The starting design was an antibody Fv directed against lysozyme from Candidatus Liberibacter solanacearum. All structures and binding effects described here were computed, not measured.

Target: MAITEQQADDLLKRDISKCLSQVFTVSPILIHAGENRISAIGDFVFNLGIGRYRASTLRKCVDAEDWKSASHECKRWVFAGGKKLKGLVARREIEAELLLEN

Starting design: VH: QVQLVQSGAEVKKPGASVKVSCKAFGYTSTNYQMHWVRQAPGQGLEWVGWIFIGSGTTRYAQKFQGRVTMTRDTSISTAYMELSRLRSDDTAVYYCARITFRSGLYFDSWGQGTMVTVSS VL: DIQMTQSPSSVSASVGDRVTIACQASQYISKSLNWYQQRPGKAPQLLIYKASNLASGVPSRFSGSGSGTDFTLTINSLQPEDFATYYCQQSYRSSTTFGGGTKLEIK

Structure prediction before any mutation:
Amino acid sequence: MAITEQQADDLLKRDISKCLSQVFTVSPILIHAGENRISAIGDFVFNLGIGRYRASTLRKCVDAEDWKSASHECKRWVFAGGKKLKGLVARREIEAELLLEN
Amino acid sequence: QVQLVQSGAEVKKPGASVKVSCKAFGYTSTNYQMHWVRQAPGQGLEWVGWIFIGSGTTRYAQKFQGRVTMTRDTSISTAYMELSRLRSDDTAVYYCARITFRSGLYFDSWGQGTMVTVSS
Amino acid sequence: DIQMTQSPSSVSASVGDRVTIACQASQYISKSLNWYQQRPGKAPQLLIYKASNLASGVPSRFSGSGSGTDFTLTINSLQPEDFATYYCQQSYRSSTTFGGGTKLEIK
């Protein structure tokens, strides 16, 4: 039995689906942005939360479709508890590259 | 699978307003944009704007700023486009067309079109 | 805004011919270029997305190519049902735009 578009949406990923819904509500522009950019911001929000994204300069760059500035802003988010973490640096670098590619 | 059904043809005088509806069948998520694209007789396709169904956020083409309003009613899966202060060069077929995050790059469903004729 | 220039504006061709339609963007759009077919009195229908991917149900005689600013749609072995108007559309920006269209007429 083929699943409907709605069923595929619901099955995509329960946590990622909630994350993507939040992302699209805050930055509807991302519907057009392509899989790479959607994945970058989805990963950012999954990792750091929608609240940080909503309030960020990164969001402003995304909403302006300024992907170069978005990439630079994304790379700034590398601290937890005041410490720069290598894992966050690595994640942000991947996300930053995805923001530059459609 | 997904069908977009638009309201019927309209005949209007210059200066009036028109409101075209587009009802979506077969998809209940609100994570999509409804676009409006018009086509004057014998002419090409012209983008008017989009509304994100989930929040009601809109973006309009510059030439329609101040004259177009897009709204939606999620309880009946319907999007609307209202164009005010109509002129004869607003005569066109108005299409609704959907973009979802899955299609992201193209219109995956189109309505049948609504002819709006503006004449004195 | 990104301007899309389509050429030619019309083409006369016979069944069985090969037809190529060009679309040029005023700035870099990567592969964010789609092609639509529109029959008289009907809504457009997707043919090609992301420059070269065939939409579901589209015959293999249709193909698309290009990246950056220059794109082509090719129809091999033209069939009677292919006489229609073809539009390119950039989806690089949310303020999307269409080419002017190419009307394909039977000779």

Numbering runs sequentially along each chain. The Fv sat over a largely nonpolar helical patch formed by target F24, P28, I29 and I31, which heavy-chain W50, F52 and F101 covered with aromatic rings. Alongside, light-chain R93 and S94 hydrogen-bonded to target E65. Each candidate was made from, and compared with, the best design so far, called the parent sequence.

## Candidate 1: heavy-chain R102L

Heavy-chain R102, in CDR-H3, had no lasting contact with the target. R102L was predicted to be harmless but brought no gain, so it was not kept. Leucine found no steady partner either.

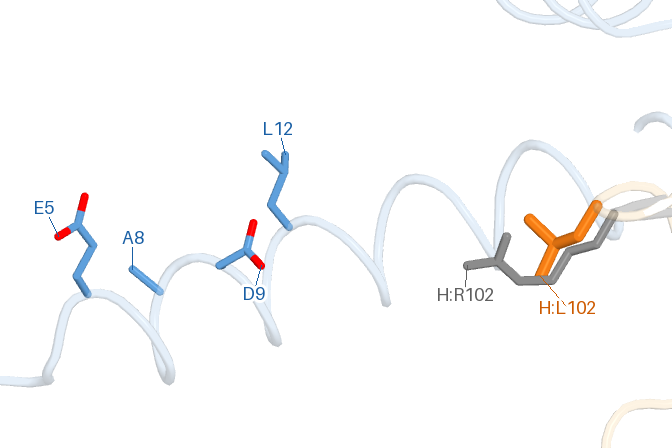
Heavy-chain R102L near target E5, A8, D9 and L12, with the old side chain gray, the new one orange and target residues blue. These views use one predicted model apiece and draw its polar contacts as dashes; the text goes by what most predictions agree on, which may be fewer bonds.

## Candidate 2: heavy-chain R98Y, light-chain S94R

Heavy-chain R98 lacked a stable contact, whereas light-chain S94 lay against target I29 and H32 and hydrogen-bonded to E65. Predicted affinity fell sharply, and the pair was discarded. The Fv could no longer be placed reliably. Arginine may have been too large for the serine's site, although neither change was tested alone.

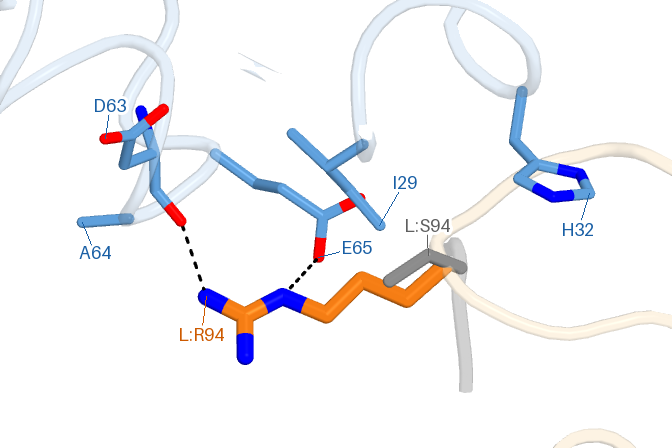
Light-chain S94R with target I29, H32 and E65.

## Candidate 3: heavy-chain F101Y, light-chain S94L

Heavy-chain F101 rested on target L12 and F24, and light-chain S94 bonded to target E65. Replacing both was predicted to be very harmful, so the parent sequence stood. No dependable binding arrangement emerged. Adding a hydroxyl among nonpolar residues, or removing one beside glutamate, could each have been costly.

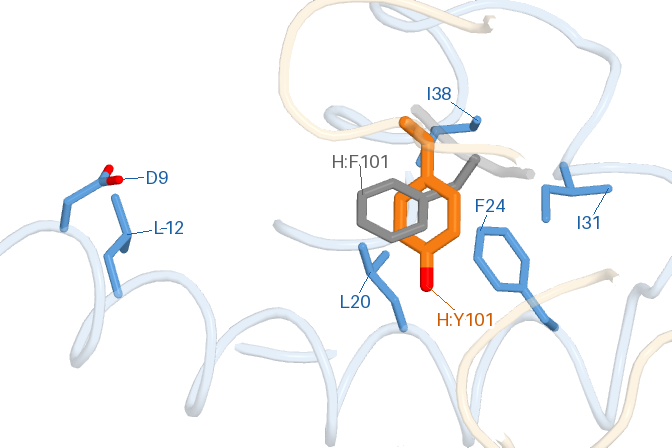
Heavy-chain F101Y with target L12, L20, F24 and I31.

## Candidate 4: heavy-chain F101Y, light-chain R93N

Here heavy-chain F101Y accompanied a change to light-chain R93, which lay along target E65 and bonded to its backbone. A steep fall in predicted affinity ruled the candidate out. Its placement was uncertain, and suspicion fell on the recurring tyrosine without clearing the asparagine.

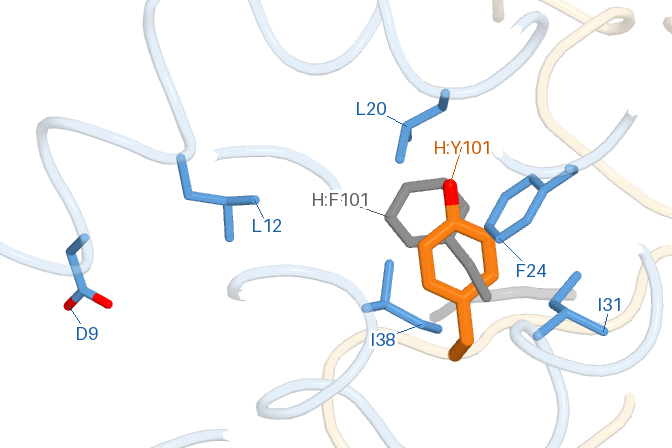
Heavy-chain F101Y among target D9, L12, F24 and I38.

## Candidate 5: heavy-chain N31L and S55N

Heavy-chain N31 touched target F24, while heavy-chain S55 only grazed target T25 and P28. Predicted affinity rose, and both changes entered the parent sequence. The leucine covered target S21 as well as F24, and the new asparagine hydrogen-bonded to the backbone of target T25. Broader nonpolar contact, the longer polar reach, or both could explain the gain.

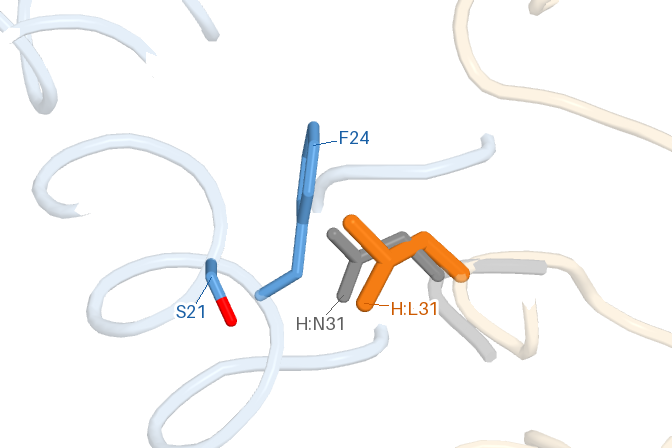
Heavy-chain N31L beside target S21 and F24.

## Candidate 6: light-chain S32Q

Light-chain S32 formed a hydrogen bond with target N102. S32Q left predicted affinity about level, and serine stayed. Glutamine merely brushed that asparagine, suggesting that the bond contributed little.

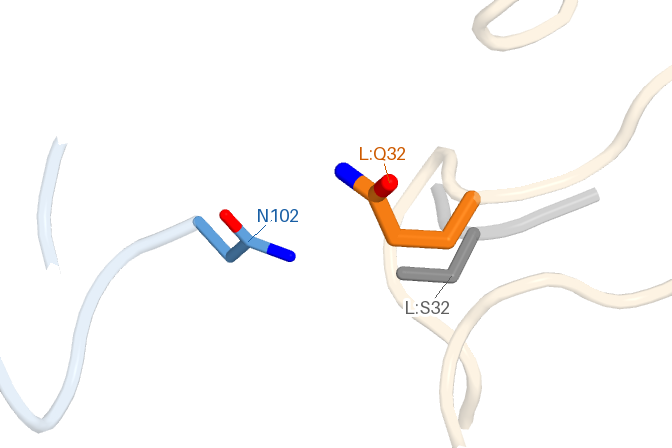
Light-chain S32Q beside target N102.

## Candidate 7: heavy-chain L31G

This change removed the heavy-chain side chain lying over target S21 and F24. It was predicted to be strongly harmful, and leucine was retained. The complex lost its well-defined arrangement, perhaps because glycine both gave up nonpolar contact and loosened CDR-H1.

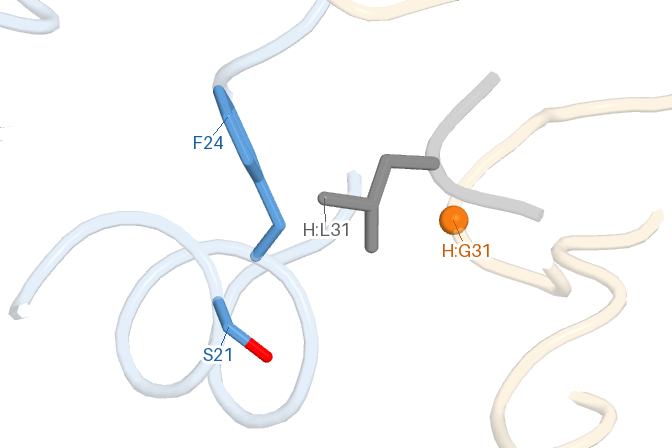
Heavy-chain L31G with target S21 and F24.

## Candidate 8: heavy-chain Q33K, light-chain S91A

Heavy-chain Q33 hydrogen-bonded to the backbone of target P28 and touched I31, while light-chain S91 skimmed target H32. Predicted affinity fell, and neither change was kept. The Fv shifted, with lysine against target H32 and the alanine backbone bonded to target N102. Heavy-chain L31 lost target S21, and heavy-chain W50 lost target P28, so the new contacts apparently did not repay the displacement.

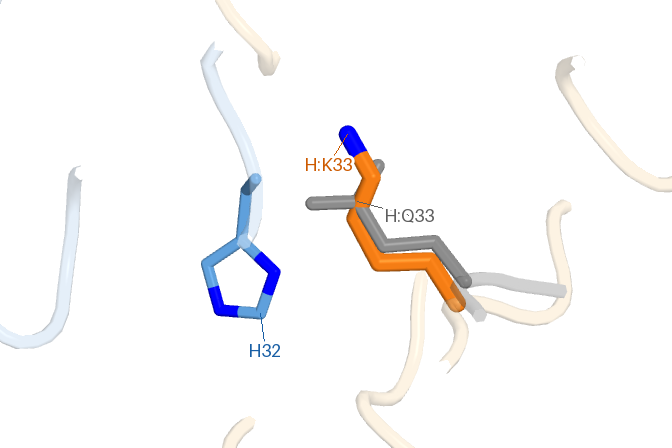
Heavy-chain Q33K near target H32, with the old binder overlaid on the new pose.

## Candidate 9: heavy-chain L105F, light-chain S91F

Both original residues made glancing contact with target H32, and the leucine also with target A33, G34 and N102. The pair was predicted to be very harmful and was dropped. The heavy-chain ring met target A33 and G34 and the light-chain ring met target H32, but light-chain hydrogen bonds to target N102 and A64 disappeared. The added bulk may have crowded this region.

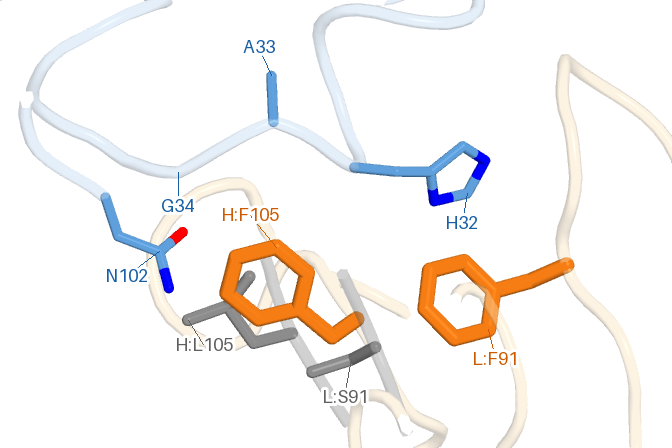
Heavy-chain L105F and light-chain S91F with target H32, A33, G34 and N102.

## Candidate 10: light-chain S91N

Light-chain S91, at the fringe of target H32, was now changed alone. Asparagine was predicted to be harmless, though no improvement, and was not adopted. A backbone hydrogen bond to target H32 appeared but seemingly added little.

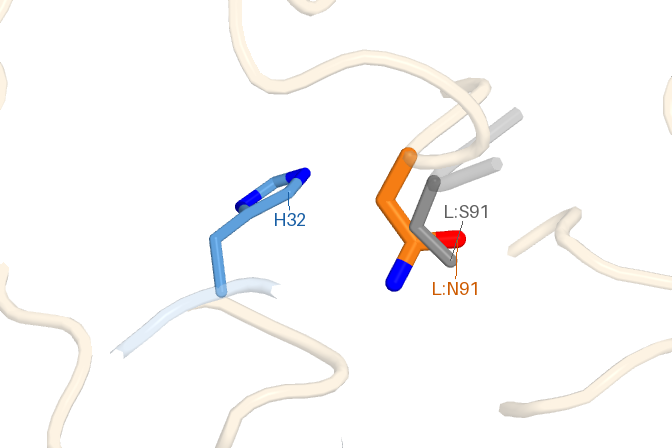
Light-chain S91N beside target H32.

## Candidate 11: heavy-chain F101D, light-chain S32D

In this parent sequence, heavy-chain F101 contacted target F24, and light-chain S32 bonded to target N102. With the aspartates, predicted affinity fell, so both were rejected. Heavy-chain D101 only grazed target H32, light-chain D32 had no steady partner, and light-chain R93 lost contacts with target A64 and E65. A charge probably suited the nonpolar patch poorly, though its effect was not isolated.

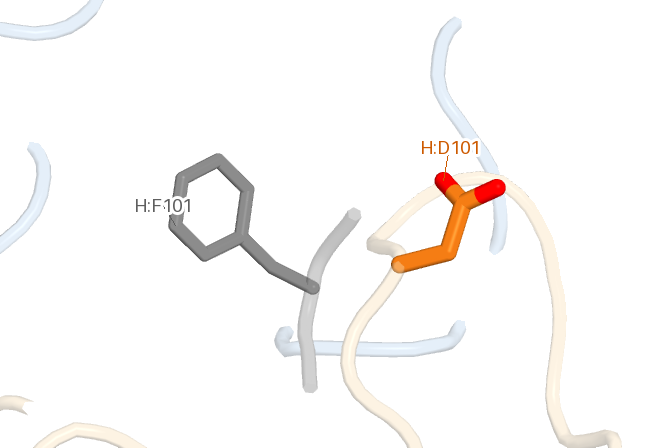
Heavy-chain F101D, with the old binder overlaid on the new pose.

## Candidate 12: heavy-chain R102Y and L105T

Heavy-chain R102 still lacked a partner, and heavy-chain L105 sat loosely by target H32, A33, G34 and N102. Together the changes were predicted to be helpful, and both were carried forward. Tyrosine settled against target I3, E5 and A8, while threonine only skimmed target H32. The broad ring plausibly engaged a surface that leucine had missed in candidate 1, but the threonine may also have contributed.

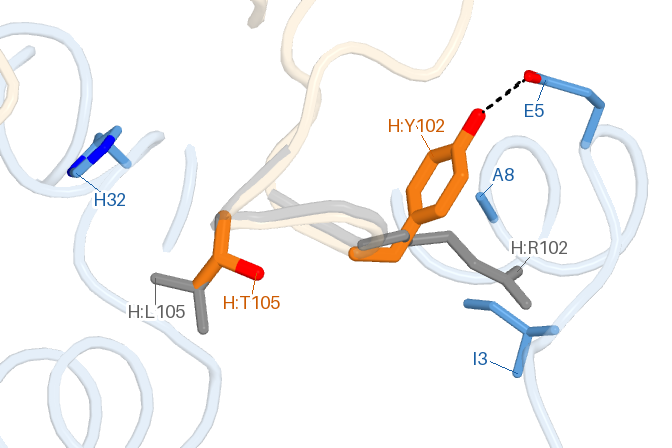
Heavy-chain R102Y and L105T with target I3, E5, A8 and H32, the old binder overlaid on the new pose.

## Candidate 13: heavy-chain F52D

Heavy-chain F52 spanned target F24, P28 and I31. F52D sent predicted affinity far down and was discarded. No reliable complex was obtained. Aspartate is costly to strip of water, and this nonpolar surface probably offered nothing in return.

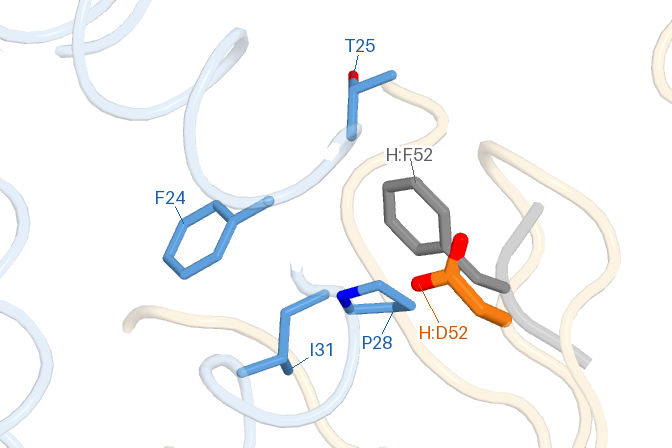
Heavy-chain F52D with target F24, T25, P28 and I31.

## Candidate 14: heavy-chain I99L

Heavy-chain I99 made only marginal contact with target I31 and H32. On changing it to leucine, predicted affinity rose, giving a new parent sequence. Leucine fitted against both residues, and heavy-chain F101 gained contact with target L20 and I31. Moving the side-chain branch one carbon outward probably let CDR-H3 seat more closely.

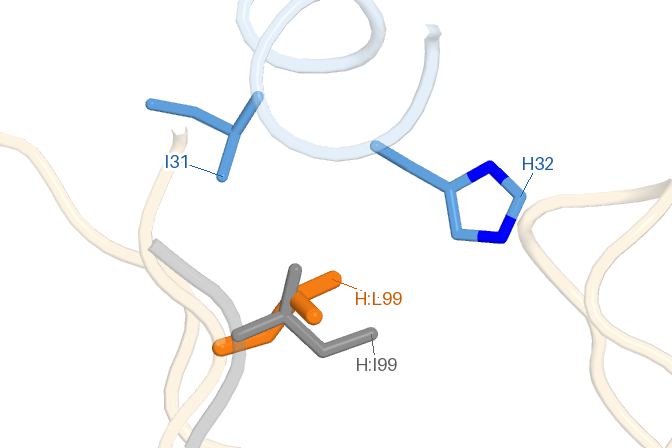
Heavy-chain I99L beside target I31 and H32.

## Candidate 15: heavy-chain L99T, light-chain S91D

Heavy-chain L99 lay against target I31 and H32, and light-chain S91 now had a backbone hydrogen bond to that histidine. The changes were predicted to be severely harmful and were not kept. Threonine retained only target H32, which aspartate scarcely reached, and heavy-chain F101 lost target L20. Reduced nonpolar contact and the added charge were both plausible causes.

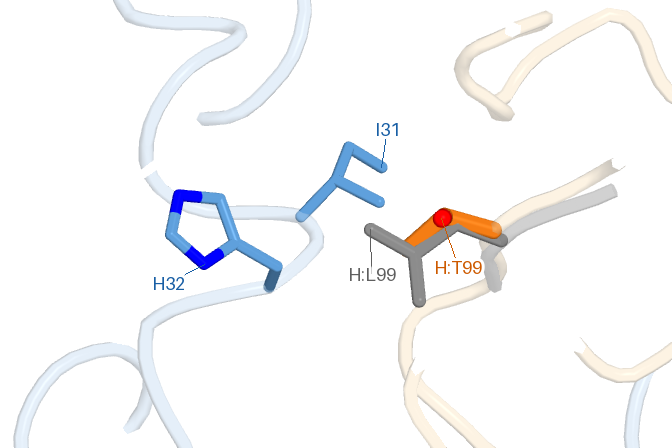
Heavy-chain L99T with target I31 and H32.

## Candidate 16: heavy-chain Q33L and W50D

Both original residues engaged target P28, the glutamine by a hydrogen bond to its backbone and the tryptophan through its ring. Predicted affinity fell, leaving the parent sequence in place. The Fv moved, with leucine against target H32 and aspartate just brushing it. Contacts formed elsewhere, but heavy-chain F52 lost target F24 and P28, suggesting that the original pair helped position the Fv.

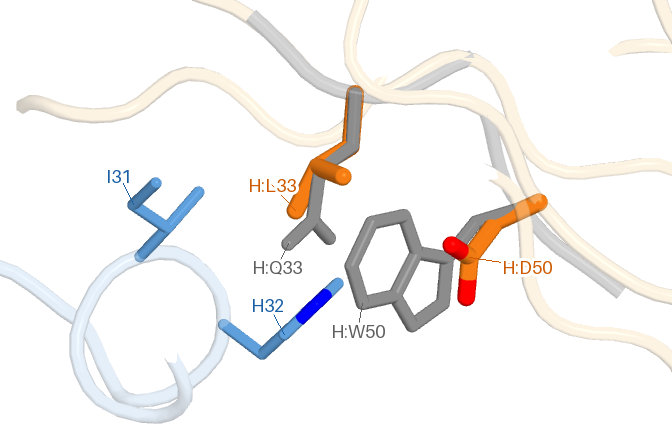
Heavy-chain Q33L and W50D near target I31 and H32, the old binder overlaid on the new pose.

## Candidate 17: heavy-chain T28Y and L99I

Heavy-chain T28 had no persistent contact, while heavy-chain L99 fitted against target I31 and H32. This combination was predicted to be harmful and was set aside. Tyrosine found no partner, and isoleucine again made only marginal contact. Given candidate 14, the return to isoleucine was the likelier cause.

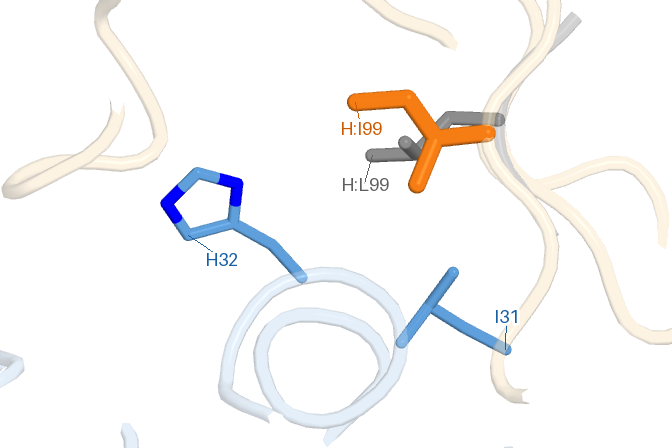
Heavy-chain L99I with target I31 and H32.

## Candidate 18: heavy-chain F101Y and T105L

Heavy-chain F101 now nestled among target L20, F24 and I31, while heavy-chain T105 grazed target H32. Predicted affinity fell steeply, and the parent sequence stood. The structure was too uncertain to show why. Every candidate containing F101Y had fared this way, implicating its hydroxyl, although the change was never tested alone.

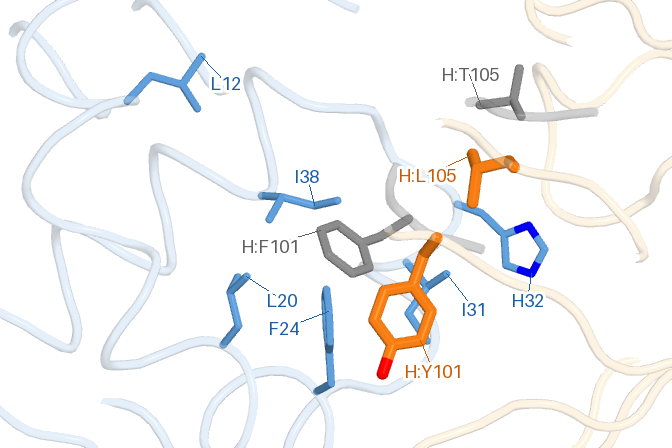
Heavy-chain F101Y and T105L with target L20, F24, I31 and H32.

## What the target favored

Candidate 14 was the best overall, with predicted affinity far above the start and a modelled interface of moderate confidence. It carried heavy-chain N31L, S55N, I99L, R102Y and L105T, with the light chain unchanged.

Final design: VH: QVQLVQSGAEVKKPGASVKVSCKAFGYTSTLYQMHWVRQAPGQGLEWVGWIFIGNGTTRYAQKFQGRVTMTRDTSISTAYMELSRLRSDDTAVYYCARLTFYSGTYFDSWGQGTMVTVSS VL: DIQMTQSPSSVSASVGDRVTIACQASQYISKSLNWYQQRPGKAPQLLIYKASNLASGVPSRFSGSGSGTDFTLTINSLQPEDFATYYCQQSYRSSTTFGGGTKLEIK

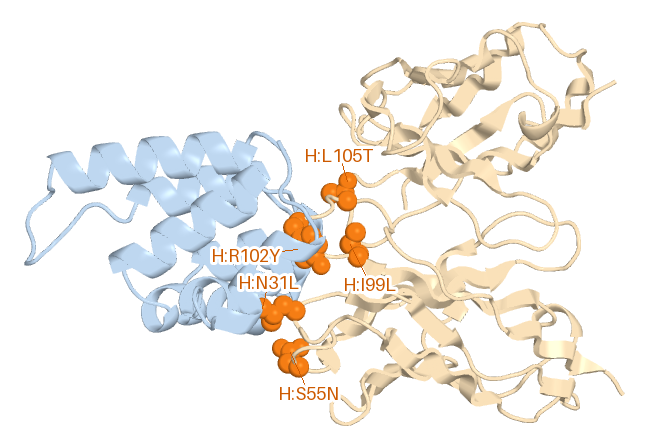
The final complex, with the target pale blue, the binder pale orange and side chains that differ from the start as orange spheres.

The predictions favored nonpolar cover around target F24, P28 and I31, supplied by leucine at heavy-chain 31 and 99 and phenylalanine at heavy-chain 52 and 101, with heavy-chain Q33 and W50 retained at target P28. At the margins they favored heavy-chain N55 bonding to the target T25 backbone and heavy-chain Y102 against target I3, E5 and A8, though each arrived with a second change. They also favored keeping light-chain R93 and the small, polar S94 beside target E65.

The clearest things to avoid were glycine at heavy-chain 31, aspartate at heavy-chain 52 and beta-branched residues at heavy-chain 99. Paired changes also argued, less decisively, against a hydroxyl or negative charge at heavy-chain 101, larger residues at light-chain 94, and aromatic bulk at heavy-chain 105 and light-chain 91, where extra contact came with lower predicted affinity.